# A minibinder on the helical face of a MarR-type protein

The surface that this binder covers is mostly helical. Alanines and prolines give it a low, nonpolar relief, with charged side chains, several of them arginines, nearby. It belongs to an HTH marR-type domain-containing protein from Alphaproteobacteria. The binder has 94 residues, arranged as three helices and a C-terminal loop.

Target sequence: MTIPPTRCSYAALRRATRSVGQLYDDALAPSGLRATQYGLLAMIRRLGSPTMGELAEAMVMDLSGLAHTLKPLARDGYVSVVPDPRDRRARRIALTPAGAARVAAATPLWRAAQDRFEDVFGLEQSDLLRDLLHRLTLPEFRTALAIPAPDDGTTLPAR

Starting binder: SEKRVYRKLREFLKKVGELLIKIINGNFSEENKEKAKELLEKYNEVMDRLDKGEISIDEIMDFINEFLDAYIQALKEAPDLWDDKDLFPDKYDQ

Here is the predicted structure of the unmutated complex.
């Protein structure tokens, strides 16, 4: 039985995320990483020891959700919290050598899932989809939606 | 496709073999050298079965996971043992 397409943008995104997420989780299972864990570790590597704030922004996550996702990765030794050399009170998240190796070992599995997605969905359509989804994450878009931000003096602009 | 996964895992395994030989021939503790020799024997079995198409992705990853445990121990003696730049092409750092 096929459920008709939804006209609710949020419901459409949730349904797509669940469906596609299972594909990537299945592909990554032999690595011991779930898709969200792989993505988070890869982003930490890409950003080069980001602060919690920088990582949360890049992942489009709130800080509590990010901390919850990081906890098992830190327990397993894939990430560490290090002092910011410029500001001892600031903390950065570093990818450990074990974490880097785990991501490197998992990447062929991720690549296969990505290739299969693009083969089935179409390469050009996949590029368009990612571009459209990226635009939904931009601060300009959130401001245009008039979503309230908690920026009342307890949250300073990034320094 | 599945053939692309096997090709990419073979590329990674070639680096695993290089690292194991580096540990065996390098200035490492006897414990790390003995572990690397044990893993190199398993590596040769994995590569032979891979050449014959007689190994699953799960079995390859089981070996890789065992290697990674030993690699972490070797890193304690040589922190820059492996440069990971070759494993993270710039186009995948996005």
């Amino acid at each position: 039985m096929t459920i008709p397409p939804t006209r609710c943008s949020y419901a459409a995104l949730r349904r797509a995320t669940r469906s596609v997420g299972q594909l990537y989780d299945d592909a990554l299972a032999p690595s011991g990483l779930r898709a969200t864990q792989y993505g988070l570790l890869a982003m930490i590597r890409r950003l080069g020891s980001p602060t919690m704030g920088e990582l949360a922004e890049a992942m489009v996550m709130d800080l509590s959700g990010l901390a919850h996702t990081l906890k098992p990765l830190a327990r397993d030794g894939y990430v560490s919290v290090v002092p910011d050399p410029r500001d001892r009170r600031a903390r950065r998240i570093a990818l450990t050598p074990a974490g880097a190796a785990r991501v490197a070992a998992a990447t062929p599995l991720w690549r296969a899932a990505q290739d299969r997605f693009e083969d089935v969905f179409g390469l050009e359509q996949s590029d368009l989809l990612r571009d459209l989804l990226h635009r939904l994450t931009l601060p300009e878009f959130r401001t245009a939606l008039a979503i309230p931000a908690p920026d009342d003096g307890t949250t300073l602009p990034a320094r | 496709s599945e053939k692309r996964v096997y090709r990419k895992l073979r590329e990674f395994l070639k680096k695993v073999g290089e690292l194991l030989i580096k540990i065996i021939n390098g200035n490492f503790s006897e414990e790390n050298k003995e572990k690397a020799k044990e893993l190199l024997e398993k590596y040769n079995e994995v590569m032979d079965r891979l050449d014959k198409g007689e190994i699953s992705i799960d079995e390859i990853m089981d070996f890789i996971n065992e290697f990674l445990d030993a690699y972490i121990q070797a890193l304690k003696e040589a922190p820059d043992l492996w440069d990971d730049k070759d494993l993270f092409p710039d186009k995948y750092d996005q």

All structures here are computed, and every effect on binding is judged from how the predicted interface scores, not from measurement. Each variant is compared with the parent sequence, meaning the best design up to that point.

## The C-terminal loop and the helices before it

The first variant, L68F/F88I, scores below the starting sequence. It puts an aromatic ring on binder helix 3 and takes one away from the loop. Neither design is placed on the target with confidence, so there are no dependable contacts to compare, and the cost cannot be assigned to either mutation.

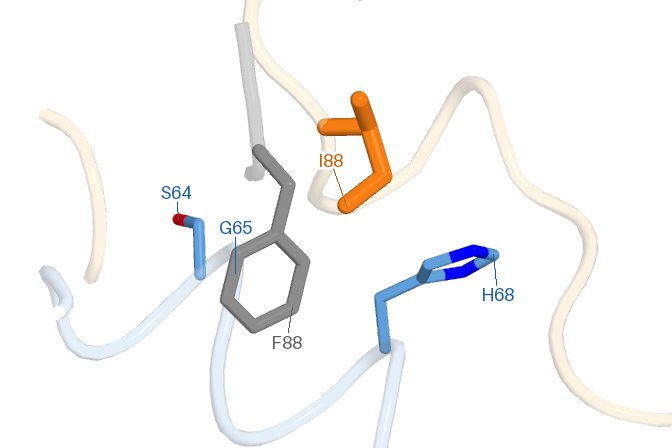
F88I near target Ser64, Gly65 and His68, with the old binder overlaid on the new pose, the old side chain gray, the new one orange and target residues blue. Only one of the repeated predictions is pictured each time, with dashes for its possible hydrogen bonds; a bond that most other predictions lack is treated as absent in the text.

Y92R leaves the modelled interface about where it was. An aromatic residue in the binder's loop becomes long, flexible and positively charged, yet the docking remains uncertain. The parent sequence keeps Tyr92.

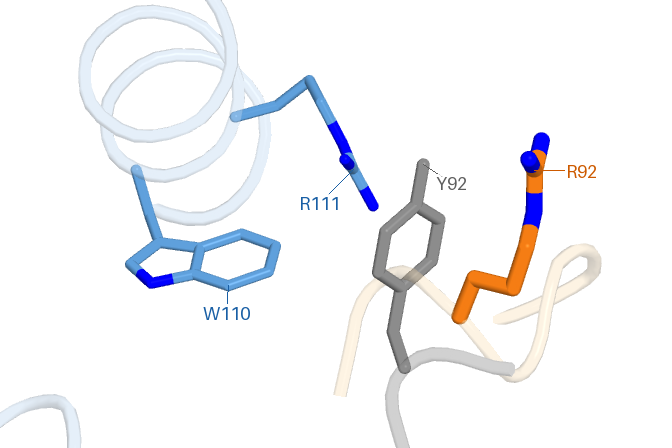
Y92R beside target Trp110 and Arg111.

D93E also scores level with the parent sequence. Glutamate preserves the negative charge at this loop position and extends its reach by a methylene group. That modest change does not settle the binder's placement, and Asp93 stays.

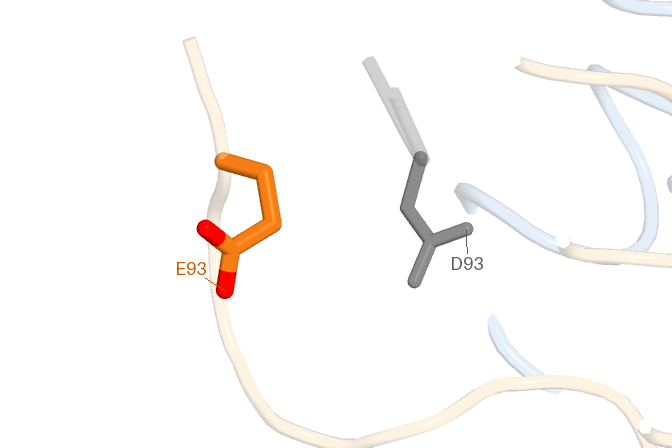
D93E, with the old binder overlaid on the new pose and no target residue near enough to draw.

With V5I/L68F, the modelled interaction gets weaker. Both mutations enlarge hydrophobic side chains, on binder helices 1 and 3 respectively, and the pose is still unreliable. Both variants containing Phe68 fare poorly, which hints that leucine suits the position better, although L68F is never tested alone.

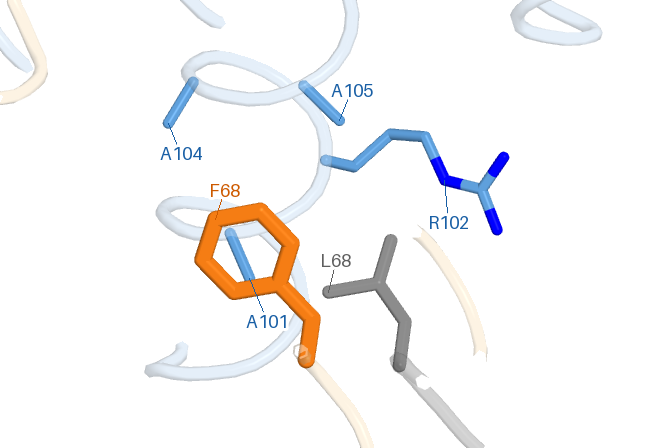
L68F among target Ala101, Arg102, Ala104 and Ala105.

M61E/L75P is predicted to bind worse. Both positions lie in binder helix 3, and without a trustworthy pose we can only reason from general chemistry. Glutamate puts a charge where a nonpolar side chain was, while proline lacks the amide hydrogen needed for helical hydrogen bonding. Either could be responsible.

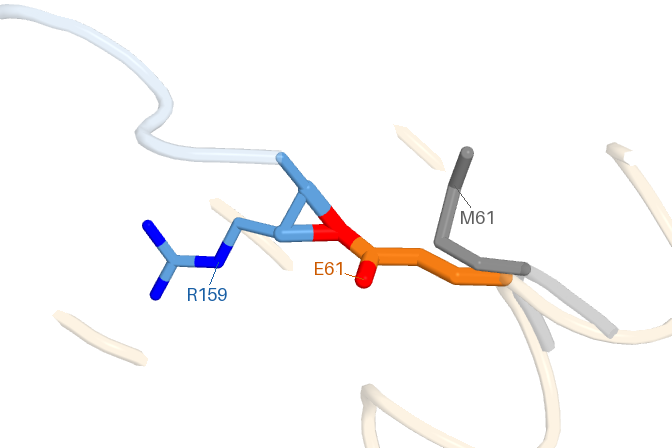
M61E near target Arg159, with the old binder superimposed on the new pose.

The modelled interface deteriorates with I57F/D93G as well. Binder helix 3 receives a bulkier side chain, and the loop trades a negative charge for a more flexible backbone. The docking is too uncertain, before and after, for contacts to explain the result.

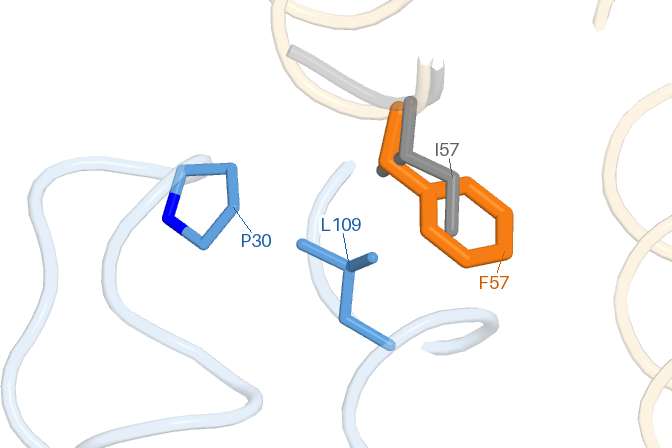
I57F with target Pro30 and Leu109.

L9I/F12N scores below the parent sequence, which is still the starting design. In binder helix 1, a leucine becomes its beta-branched isomer and a large aromatic residue becomes a small polar one. Lost hydrophobic surface or a less stable helix are plausible causes, but there is again no reliable pose to check them against.

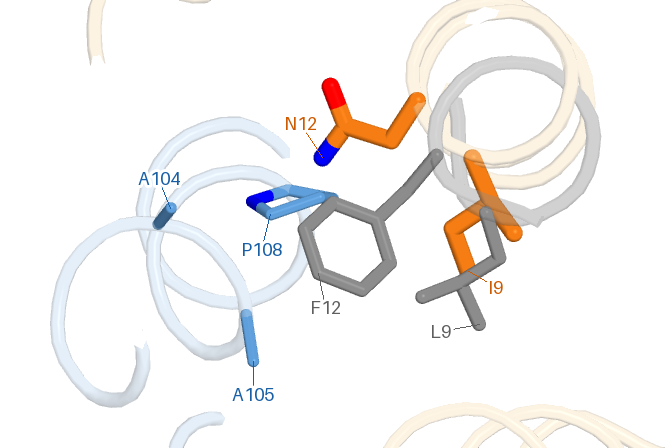
L9I and F12N near target Ala104, Ala105 and Pro108.

D84F is predicted to bind far better, and this variant becomes the parent sequence. With aspartate at this loop position the binder had no well-defined placement. It now has one, in which binder Phe84 rests against target Ala101. The likely reason is that a carboxylate is costly to strip of water beside an alanine, which offers no charge in return, whereas a phenyl ring can bury that exposed methyl group favorably.

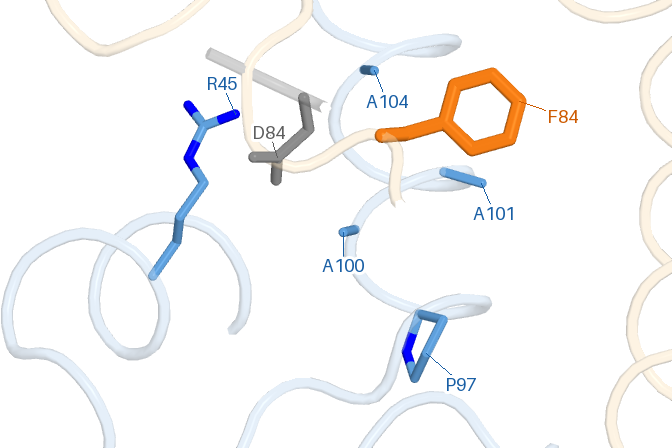
D84F with target Arg45, Pro97, Ala100, Ala101 and Ala104.

## Around the target's alanine-rich helix

With I72V, the modelled interaction gets weaker. In the parent sequence, Ile72 on binder helix 3 lies against target Ala98. The shorter valine meets target Pro97 instead, and the whole binder shifts. Binder Arg4 gives up its salt bridge to target Asp115 and lies along Ala112, Arg116 and Asp119. Binder Val5 leaves target Pro108, and binder Asn65 loses its hydrogen bond to the backbone of target Pro30. The cost seems to come from this wider rearrangement, and Ile72 is retained.

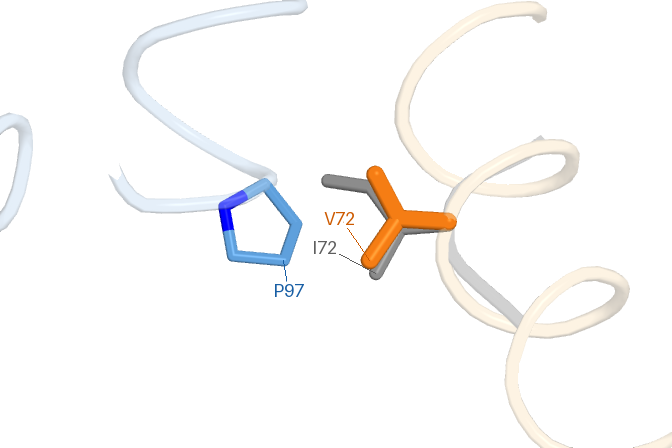
I72V beside target Pro97, with the old binder overlaid on the new pose.

F12Y/W82G improves the modelled interface, and both mutations are carried forward. Phe12, on binder helix 1, covered target Ala101, Ala104 and Ala105. Tyrosine keeps the ring against Ala104 and Ala105 and adds a hydrogen bond to the backbone of Ala101. This chemistry suits an alanine-rich helix, whose small side chains leave the backbone accessible.

Binder loop position 82 has no persistent target contact as either tryptophan or glycine. Elsewhere, binder Tyr71 leaves target Pro97, and the backbone of binder Phe88 loses a hydrogen bond to target Arg45. The new hydroxyl is an attractive explanation for the net gain, but an effect of Gly82 on the loop cannot be excluded.

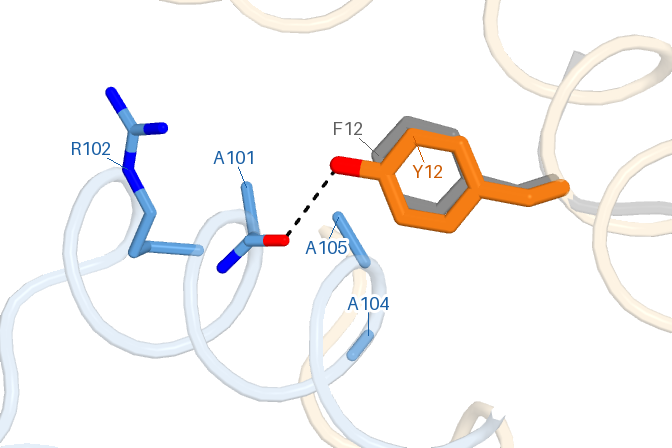
F12Y with target Ala101, Arg102, Ala104 and Ala105.

## Polar positions on binder helices 2 and 3

D58K makes no appreciable difference to predicted binding. Asp58, on binder helix 3, only grazes target Pro30, and lysine finds no lasting partner. The backbone hydrogen bond from binder Phe88 to target Arg45 returns without a net benefit. Tolerance of a charge reversal suggests that position 58 is peripheral, and the mutation is not kept.

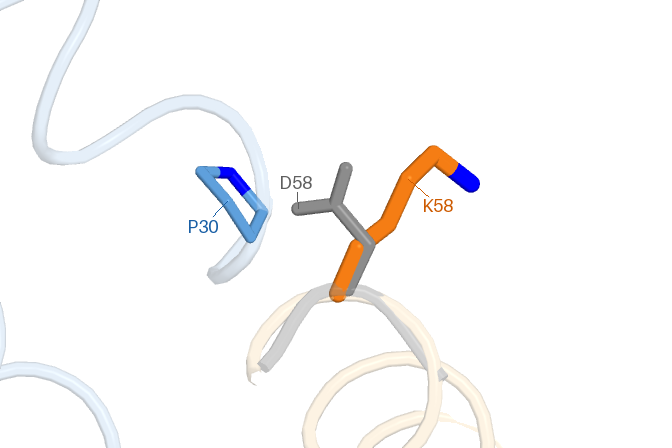
D58K near target Pro30.

N44K scores about the same as the parent sequence and is likewise set aside. Neither asparagine nor lysine at this position on binder helix 2 engages the target consistently, so the added charge presumably has little to act on.

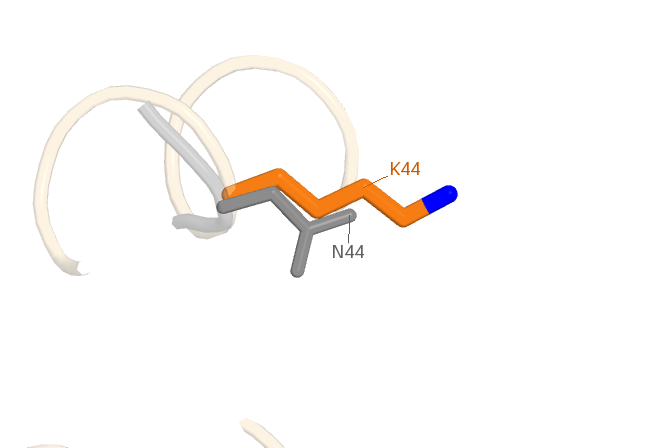
N44K, with no target residue close enough to be shown.

## Packing along the target from Pro97 to Ala112

The modelled interaction is essentially unchanged by V5M. On binder helix 1, Val5 touches target Pro108, and the longer methionine also reaches Leu109 and Ala112. The wider contact brings no evident reward, perhaps because it is too exposed to bury much surface. The parent sequence keeps valine.

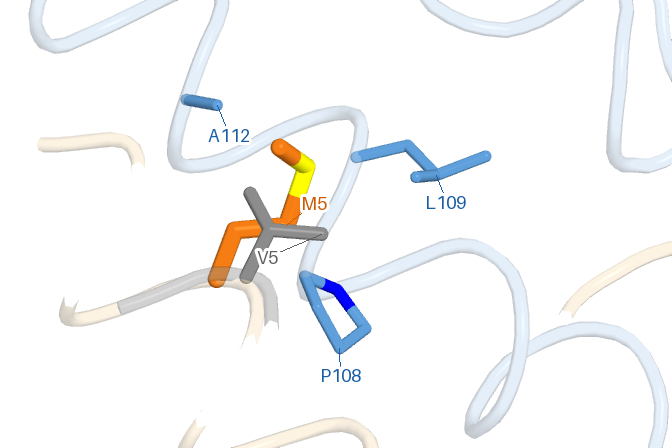
V5M with target Pro108, Leu109 and Ala112.

Y71M/D83V is predicted to bind worse. Methionine on binder helix 3 contacts target Ala98 and Ala101, just as Tyr71 did, while loop position 83 loses its glancing contact with target Pro97. The pose changes, however. Binder Phe84 moves from target Ala101 to Pro97, and binder Phe88 moves from target Ala104 and Thr107 to Ala100 and Ala101. Both rings thus slide about a turn along the target helix, into what may be a poorer fit. Either mutation could cause the slip.

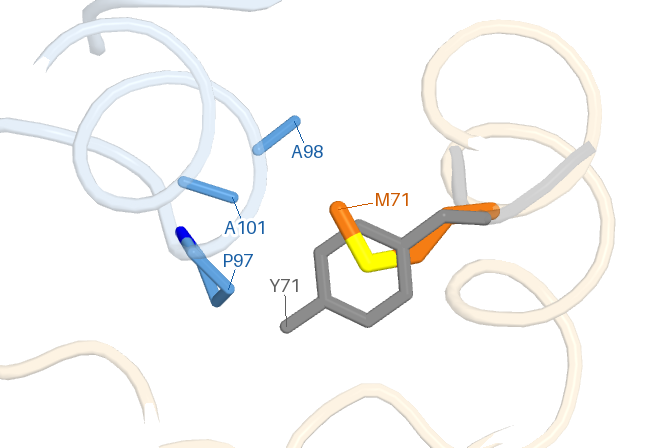
Y71M with target Pro97, Ala98 and Ala101.

V5L/F84S scores below the parent sequence. Binder Leu5 keeps the contact with target Pro108 and adds Leu109, but Ser84 no longer holds the phenylalanine's place on target Ala101. Binder Phe88 moves onto that alanine and away from target Thr107 and Pro108. Loss of the ring is the likelier cause, since D84F alone had a large effect and V5M alone had little, though this pair does not separate the two mutations.

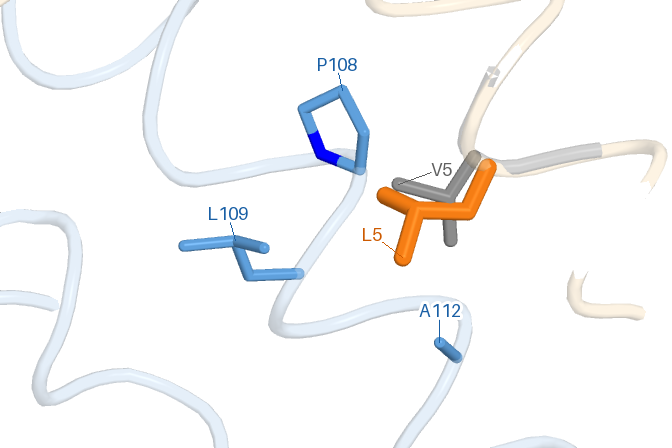
V5L beside target Pro108, Leu109 and Ala112.

With I72V/L81F, the modelled interaction gets stronger, and both mutations enter the parent sequence. Binder position 72 exchanges its contact with target Ala98 for one with Tyr78, in a target loop. In the binder's loop, Leu81 had no stable contact, and Phe81 just brushes target Pro97. Binder Tyr71 regains Pro97 and binder Phe84 extends onto target Ala100, while binder Asn65 loses a hydrogen bond to target Arg102.

Recall that I72V alone scored below its parent sequence. Phe81 may help the neighboring rings settle against the target, but the background now also includes F12Y/W82G, so L81F cannot take sole credit. The effect of valine at position 72 appears to depend on its surroundings.

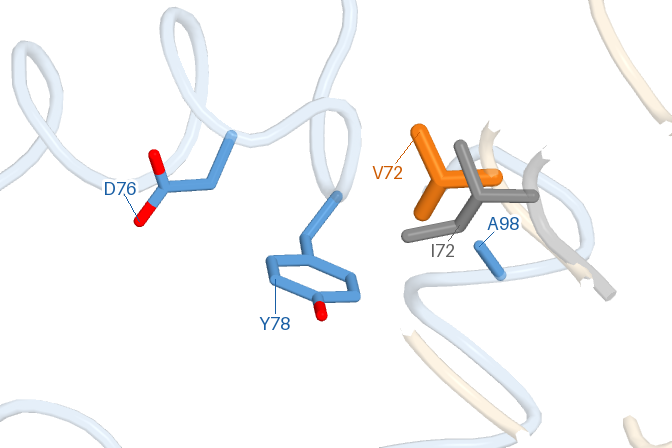
I72V with target Asp76, Tyr78 and Ala98.

## The whole interface

The best design combines F12Y/I72V/L81F/W82G/D84F. It scores far above the start, and its interface is predicted with confidence.

Final binder: SEKRVYRKLREYLKKVGELLIKIINGNFSEENKEKAKELLEKYNEVMDRLDKGEISIDEIMDFINEFLDAYVQALKEAPDFGDFKDLFPDKYDQ

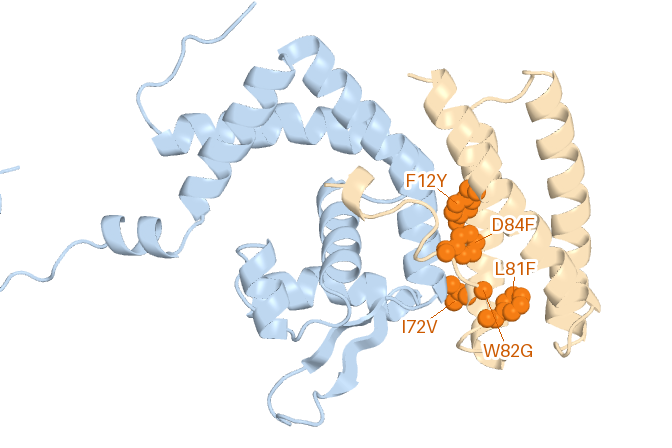
The final complex, with the target pale blue, the binder pale orange and the side chains that differ from the start as orange spheres.

The predictions favor a binder that lays hydrophobic side chains over the target's alanines and prolines. The clearest preference is for phenylalanine at binder position 84, covering target Ala100 and Ala101. Tyrosine at binder position 12 combines packing with a hydrogen bond to the target backbone, although its support comes from a paired mutation.

The final model shows what surrounds these rings, mostly without individual tests. On binder helix 3, Leu68, Tyr71 and Leu75 cover target Pro97, Ala98, Ala101 and Arg102, Val72 meets target Tyr78, and Met61 sits among target Pro30, Ser31, Ala105 and Leu109. Binder Val5, Lys8 and Phe88 gather around target Pro108, and binder Leu87 covers target Ala104. Polar links complete the interface: binder Arg4 pairs with target Asp115, binder Asp93 with target Arg45, and binder Asn65 with the backbone of target Pro30.

The predictions argue against aspartate at binder position 84 and, less directly, serine. Variants that put polar residues at positions 12 or 61, phenylalanine at 68, methionine at 71 or proline at 75 also score lower, always alongside another mutation. Positive charge at 44 or 58 and extra reach at 5 offer no predicted gain. Above all, the models favor keeping aromatic rings seated on the alanine-rich helix, with each nearby change judged by how it moves the rest of the binder.